# An antibody Fv against an archaeal DNA polymerase beta subunit

The surface this antibody covers on its target, an archaeal DNA polymerase beta subunit, consists mostly of loops, edged by helix and strand. It offers exposed backbone, a hydrophobic patch and a stretch of charged side chains. All structures and binding effects described here, however plausible, are computed rather than measured.

Target sequence: MIELARSWVSSLGFEVSAFLVGSYARGDFNLWSDVDIVLVSDVFSGNPLKRLENLDPPPGFQVIPLTVSEFRRLVEKRNPLAMEALEHGVVLRDDLRIRGGV

Starting Fv: VH: QVQLVQSGAEVKKPGASVKVSCKASGYTRTLGTINWMRQAPGQGLEWMGWILEINGATKYADKFQGRVTFTLDTSISTAYMELSRLRSDDTAVYYCARNHGNDLAFDYWGQGTLVTVSS VL: DVVMTQSPLSLPVTLGQPASISCRSSQSLVNGDGDNLLHWYLQKPGQSPQLLIYKVSNRASGVPDRFSGSGSGTDFTLKISRVEAEDVGVYYCMQSVQTPRTFGQGTKLEIK

Predicted starting complex, target first:
């Protein structure tokens, strides 16, 4: 599952940071549980359904598409998914240097 | 086979606008960007910005903000770059290019379009 | 903006001899994944630029293995082990770690 998520995120041809969050972070070891992917990018506009159009993530992944400003605001509010993405989630890709930037 | 074919050379007067086309063929629409660069005669390459193929989101280099507009016509697989209020120092060859996956390098380039701005 | 500085700007080389081009950046080109987003292009006379090497050391499709790249952080090198006549042109480094994308000034390789 992680390698499938990483492969799909690598196919995105724009600047994006992507973090695997959700069931792994909660300690659920149900091997087939849905997996949450937080995508952060300034290519996104409109509502989340519009953002996901034509992205075609692999089955079993829930994708949460955020702009940079939305992600920053969720961190300021201590949103659990945003904090997990910032601190504990598996880094799939980090073009925006959210976790690995200097 | 992947191709980016640009419109032909243009001669413009200062103050005019120019619109360069970049027609893509040989691949399906991607989650990537079409990037625009220019190269003044005898000079190096300058990135002007990108347009996202799937939804038309744009990023412009600050130098061109307010003068350049990128658009798409997905029905004919064509990207456009329009530069307004032309000056003589806008004389350059303009290129479109496709990004190379997540490294964001440019793997396919158009043939270039010479835009000459002279009074 | 990330400033990219190439040296030399002019590189006359005897056919069959090695060549080396340096590219330095004003900031680290390492992204959040630990990848160095530094790429090399060749613009042959009268042609569009073509991708030569991406992410420091990966040859693009169809690029001969006499081309190699190395480096990390802010210092990068392109090497040609044996220069051939078809290698003539201007070589550019480019960073894609942030916008705007920025190029080095170019290195003109000529056969002397």
């Amino acid at each position: 599952m992680i390698e499938l998520a990483r492969s799909w995120v690598s196919s995105l041809g724009f600047e994006v940071s992507a973090f695997l969050v959700g069931s792994y972070a909660r300690g659920d070891f149900n091997l087939w549980s849905d997996v949450d992917i937080v995508l952060v990018s300034d290519v996104f506009s409109g509502n989340p359904l519009k953002r996901l159009e034509n992205l075609d993530p692999p089955p079993g992944f829930q994708v949460i598409p955020l702009t940079v400003s939305e992600f920053r605001r969720l961190v300021e509010k201590r949103n659990p998914l945003a904090m997990e993405a910032l601190e504990h989630g598996v880094v799939l890709r980090d073009d925006l240097r959210i976790r690995g930037g200097v | 086979q992947v191709q980016l074919v640009q419109s032909g050379a243009e001669v413009k007067k200062p103050g005019a606008s120019v619109k360069v086309s970049c027609k893509a063929s040989g691949y399906t629409r991607t989650l990537g960007t079409i990037n625009w660069m220019r190269q003044a005669p005898g000079q190096g390459l300058e990135w002007m910005g990108w347009i996202l193929e799937i939804n038309g989101a744009t990023k412009y280099a600050d130098k061109f903000q307010g003068r350049v507009t990128f658009t798409l016509d997905t029905s004919i697989s064509t990207a456009y770059m329009e530069l307004s209020r032309l000056r003589s120092d806008d004389t350059a060859v303009y290129y479109c290019a496709r990004n190379h996956g997540n490294d964001l390098a440019f793997d396919y380039w158009g043939q270039g379009t010479l835009v000459t701005v002279s009074s | 903006d990330v400033v990219m500085t190439q040296s030399p700007l002019s590189l006359p080389v005897t056919l069959g001899q090695p060549a080396s081009i340096s590219c330095r950046s004003s900031q680290s080109l390492v992204n959040g994944d630990g990848d160095n987003l530094l790429h090399w292009y060749l613009q042959k006379p009268g042609q569009s630029p073509q991708l030569l090497i991406y992410k420091v050391s990966n040859r693009a499709s169809g690029v001969p293995d006499r081309f190699s790249g190395s480096g990390s952080g802010t210092d990068f090198t392109l090497k040609i082990s044996r220069v051939e006549a078809e290698d003539v042109g201007v070589y550019y480094c480019m960073q894609s770690v942030q916008t705007p994308r920025t190029f080095g000034q170019g290195t003109k390789l000529e056969i002397k």

Numbering runs sequentially along each chain and follows no antibody scheme. Binder residues are marked VH or VL. At the start, CDR-H1 and CDR-H3 meet around target G13, CDR-H2 rests against target F14, V43 and N54, and CDR-L1 lies along target R93 to D95. Each round tests one or more swaps against the parent sequence, meaning the best design so far.

## CDR-L1 and the charged stretch

In round 1, when VL G32K/V97E is introduced, the complex is predicted to be weaker. In the parent sequence, VL G32 forms a backbone-to-backbone hydrogen bond with target D94, while VL V97 only grazes target D95 and R97. A lysine might seem suited to the nearby aspartates, but glycine can take backbone shapes and fit spaces that other residues cannot. The variant has no reliable pose, and the loss cannot be assigned to either swap alone.

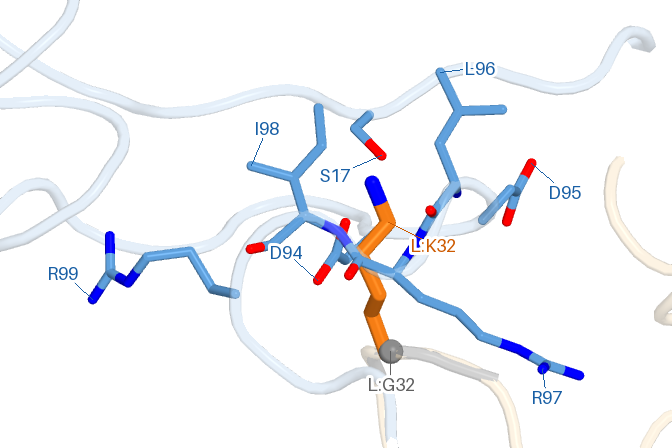
VL G32K is laid onto the parent's pose near target D94, D95 and R97, with the old residue in gray, the new side chain in orange and target residues in blue. Here and below, any dashes link polar atoms that lie close in one sampled model; the description keeps to bonds found in a majority of the models.

Swapping in VL G32L in round 2 is expected to leave the Fv a weaker binder. This time the glycine is the only residue changed, and its replacement is uncharged. No dependable pose emerges, but a reasonable inference is that a side chain here disturbs the close backbone approach to target D94. The starting Fv remains the parent sequence.

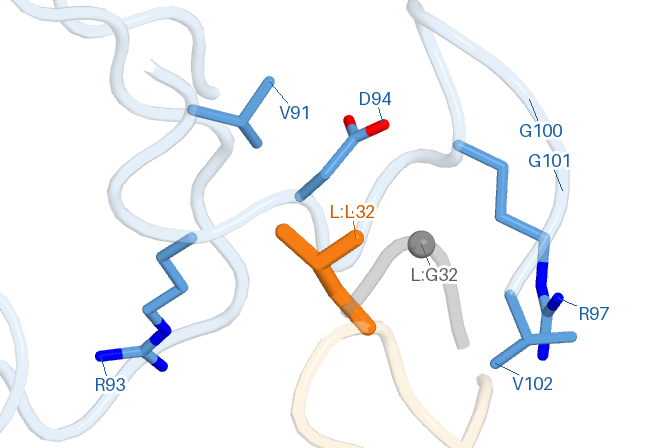
VL G32L is shown with target V91, R93, D94 and R97.

## The heavy chain around target S10 and G13

Once VH N102K is made in round 3, the Fv is predicted to bind more tightly. The asparagine in CDR-H3 simply rests against target S10. The lysine keeps that contact, adds a hydrogen bond between its backbone and that of S10, and reaches target R93. Since lysine and arginine are both positive, the benefit probably comes from the long, flexible side chain and a better seated backbone. The swap is carried forward.

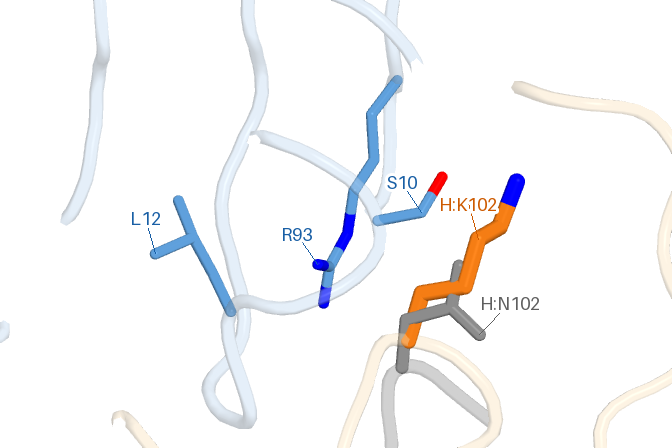
VH N102K is shown with target S10, L12 and R93.

Applied to the new parent sequence in round 4, VH T33N is computed to be about neutral for binding. Threonine and asparagine both just brush target G13 from CDR-H1. Elsewhere, VH N55 gains a hydrogen bond to the backbone of target V43, but a new contact need not bring a net benefit. The parent sequence keeps its threonine.

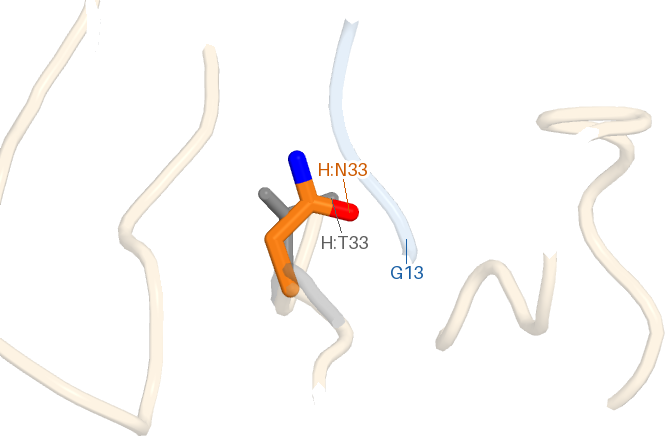
VH T33N is shown beside target G13.

## The glycines of CDR-L1 and CDR-H3

Round 5's variant, VL G32R, is predicted to be strongly affinity-lowering. Arginine could in principle pair with target D94 or D95, yet the variant cannot be placed on the target with confidence. As with leucine, the likely problem is fitting a large side chain where glycine lets the two backbones bond.

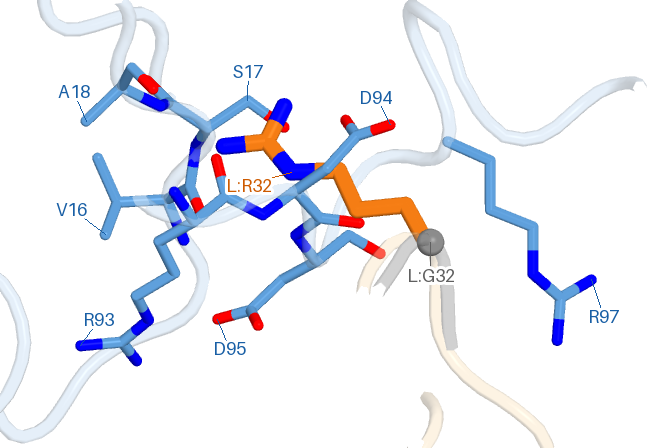
VL G32R is laid onto the parent's pose near target R93, D94, D95 and R97.

Introduce VH G101Y together with VL G32I, as round 6 does, and you get a steep decline in predicted binding. VH G101 skims target S10 through G13, and VL G32 supplies the backbone bond to target D94. Both give way to bulky residues, and no trustworthy pose results. Either swap, or both, could be responsible.

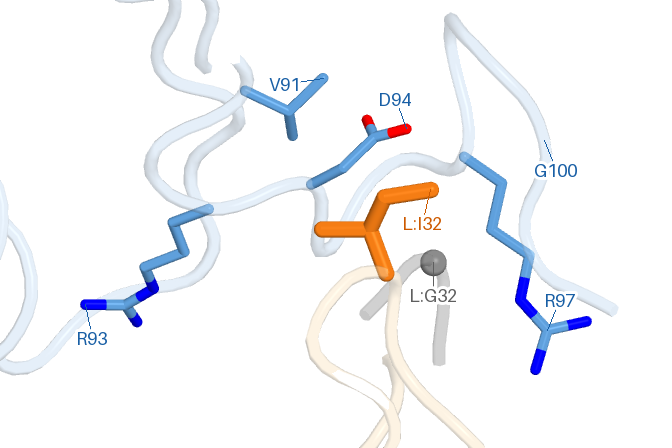
VL G32I is shown with target V91, R93, D94 and R97.

When VH G101I is introduced alone in round 7, the modelled complex is far weaker. The glycine's contact with target S10 through G13 is light, but light contact does not imply spare room. With no reliable pose for the variant, the cause must be inferred: a branched side chain may crowd the end of the target helix or distort CDR-H3. Both glycines stay.

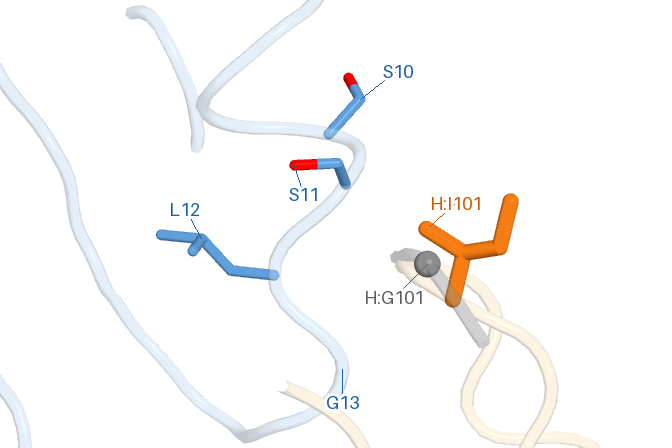
VH G101I is shown with target S10, S11, L12 and G13.

## CDR-H3 over target G13 to E15

Swapping in VH L104Q in round 8 leaves a binder that is predicted to be weaker. The leucine sits against target G13, F14 and E15, whereas glutamine makes only glancing contact with these residues and with target R93. The two side chains are broadly similar in size, which suggests that leucine's nonpolar, branched shape is what suits this site.

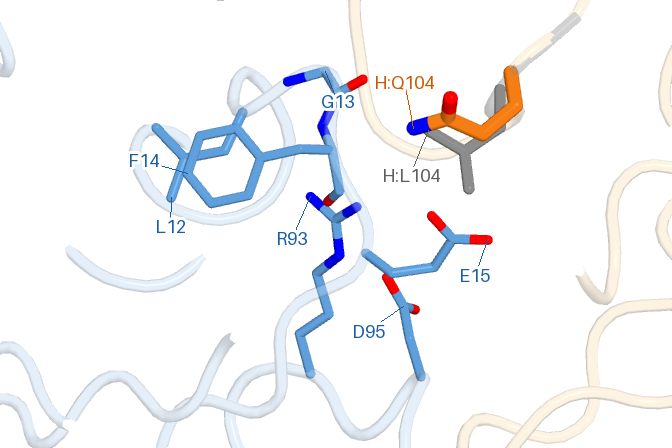
VH L104Q is shown with target G13, F14, E15 and R93.

Once VH L104D is made in round 9, the Fv is expected to bind more loosely. The aspartate holds no steady contact with the target, and the pose shifts. VH I54 moves from target N54 to F14 and V43, and VH N55 bonds to the backbone of V43. Meanwhile VH W50 leaves target V43, and VH K102 loses its backbone bond to target S10. A short, negative side chain is plausibly a poor neighbor for target F14 and E15.

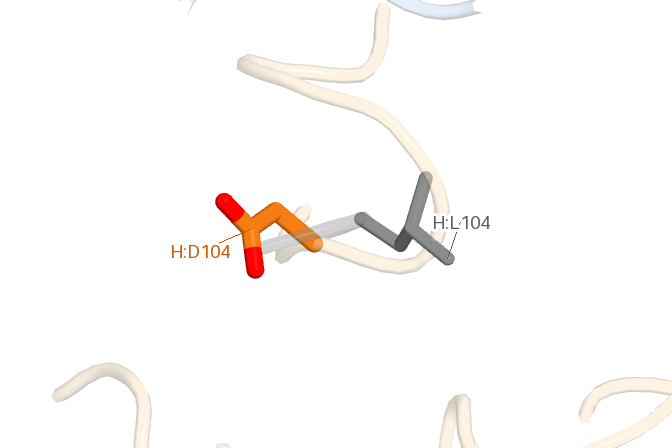
VH L104D is shown with the old binder laid onto the new pose and no target residue close enough to be drawn.

Applied to the parent sequence in round 10, VH N99V with VL L37M favors binding in the prediction. VH N99 has only marginal contact with target G13 in this parent, and valine settles against that residue. Around it, VH T33 gains a hydrogen bond to the backbone of target G13, VH L31 meets target S11, and VH W50 meets target F14. Neither leucine nor methionine at VL 37 touches the target steadily. The visible changes lie in the heavy chain, but neither swap is tested alone, so the credit belongs to the pair. Both are carried forward.

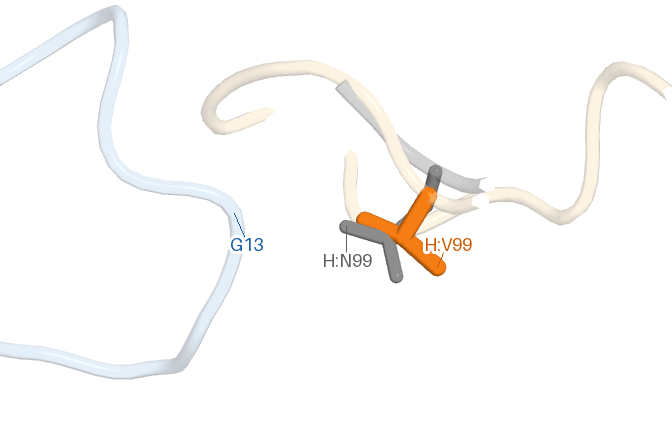
VH N99V is shown beside target G13.

In round 11, variant VH L104D, now built on the updated parent sequence, is computed to be sharply affinity-lowering. It removes the leucine that covers target G13 to E15, and this time no credible pose is found. The direction matches round 9, while the larger penalty suggests that a swap's cost depends on the surrounding sequence.

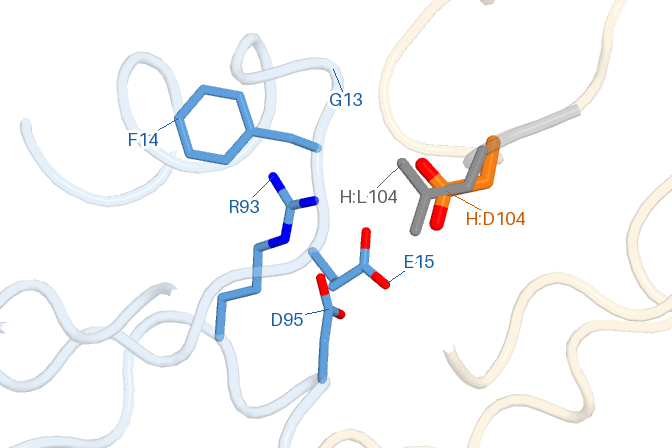
VH L104D is laid onto the parent's pose near target G13, F14, E15, R93 and D95.

## Side chains near target D95 and E15

Introduce VL N31Y in round 12 and the result is a large drop in predicted binding. The asparagine lies against target D95, next to the CDR-L1 glycine that bonds to target D94. The tyrosine variant has no dependable pose. Its ring may be too large for a loop that runs so close to the target.

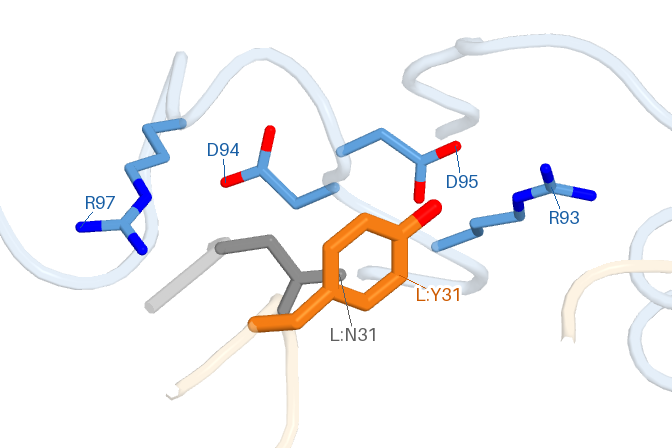
VL N31Y is shown with target R93, D94, D95 and R97.

When VH L104W is introduced in round 13, the complex is predicted to be much weaker. Tryptophan is hydrophobic like the leucine that fits against target G13, F14 and E15, but it is far larger, and the variant cannot be placed reliably. Taken with glutamine and aspartate, this suggests that the site needs both nonpolar character and moderate size. The parent sequence is unchanged.

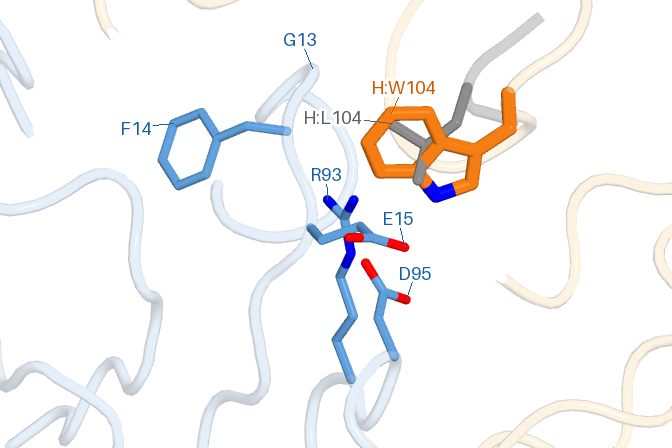
VH L104W is shown with target G13, F14, E15, R93 and D95.

## CDR-H2 and CDR-H3 beside the target's helices

Swapping in VH N55P in round 14 is expected to make the Fv a stronger binder. The asparagine hydrogen-bonds to the backbone of target E53, and proline instead nestles against that residue. VH T33 gains a backbone-to-backbone bond with target G13, and VH L52 reaches target V43. VH L31 trades target S11 and L12 for F14, which VH W50 no longer touches. Proline may stiffen CDR-H2 in a shape that suits this surface, outweighing the lost contacts. The swap joins the parent sequence.

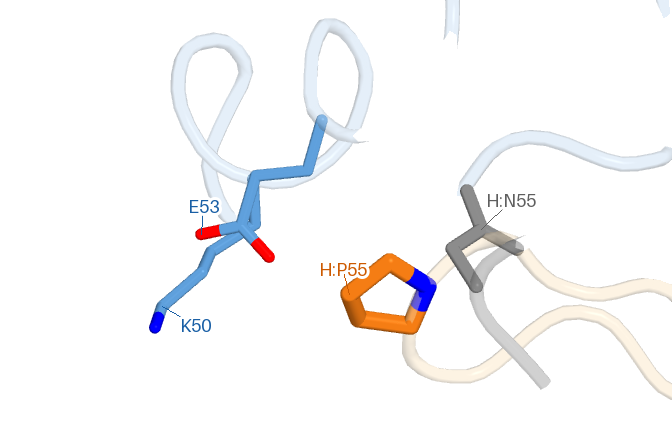
VH N55P is shown near target K50 and E53, with the old binder laid onto the new pose.

Once VH K102N is made in round 15, the Fv is predicted to bind far more loosely. Restoring the starting asparagine removes the lysine that bonds to the backbone of target S10 and leans on S10 and R93, and no reliable pose remains. The result agrees with round 3, and the lysine stays.

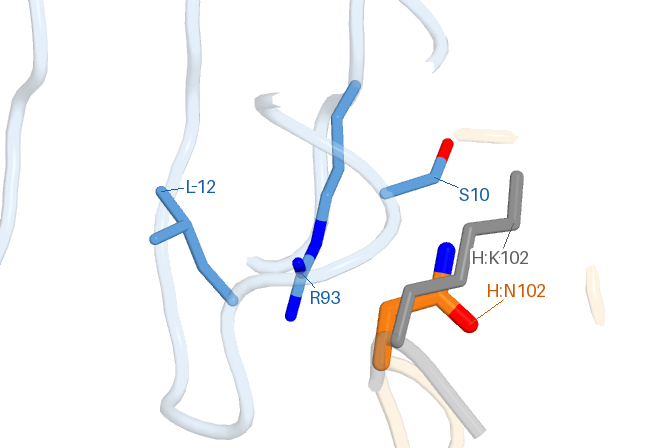
VH K102N is laid onto the parent's pose near target S10, L12 and R93.

## The interface as a whole

The best design is the one from round 14, carrying VH N55P/N99V/N102K and VL L37M. It is predicted to bind far better than the starting Fv, and its interface is modelled with moderate confidence.

Final Fv: VH: QVQLVQSGAEVKKPGASVKVSCKASGYTRTLGTINWMRQAPGQGLEWMGWILEIPGATKYADKFQGRVTFTLDTSISTAYMELSRLRSDDTAVYYCARVHGKDLAFDYWGQGTLVTVSS VL: DVVMTQSPLSLPVTLGQPASISCRSSQSLVNGDGDNMLHWYLQKPGQSPQLLIYKVSNRASGVPDRFSGSGSGTDFTLKISRVEAEDVGVYYCMQSVQTPRTFGQGTKLEIK

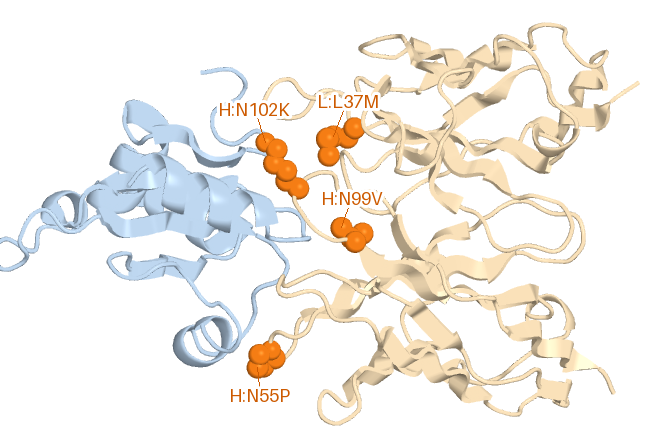
The final complex is shown with the target in pale blue, the binder in pale orange and the side chains that differ from the start as orange spheres.

The predictions favor a binder that pairs closely with this target's exposed backbone: VH L31 and T33 with target G13, VH K102 with target S10, and VL G32 and D33 with target D94. Hydrophobic residues in CDR-H2, notably VH W50 and L52, cover the patch at target V43 and F14, while VL R101 forms a salt bridge with target E15.

Among the side chains tried, the predictions prefer a long lysine at VH 102, a medium-sized nonpolar leucine at VH 104 and a rigid proline at VH 55, along with valine at VH 99 paired with methionine at VL 37. VH 33 accepts threonine or asparagine in the setting tested. They disfavor bulky replacements for the glycines at VL 32 and VH 101, tyrosine at VL 31, and polar, acidic or oversized residues at VH 104. Where a binder loop runs close to the target's backbone, they favor keeping it small, even when a nearby charge seems to invite a larger partner.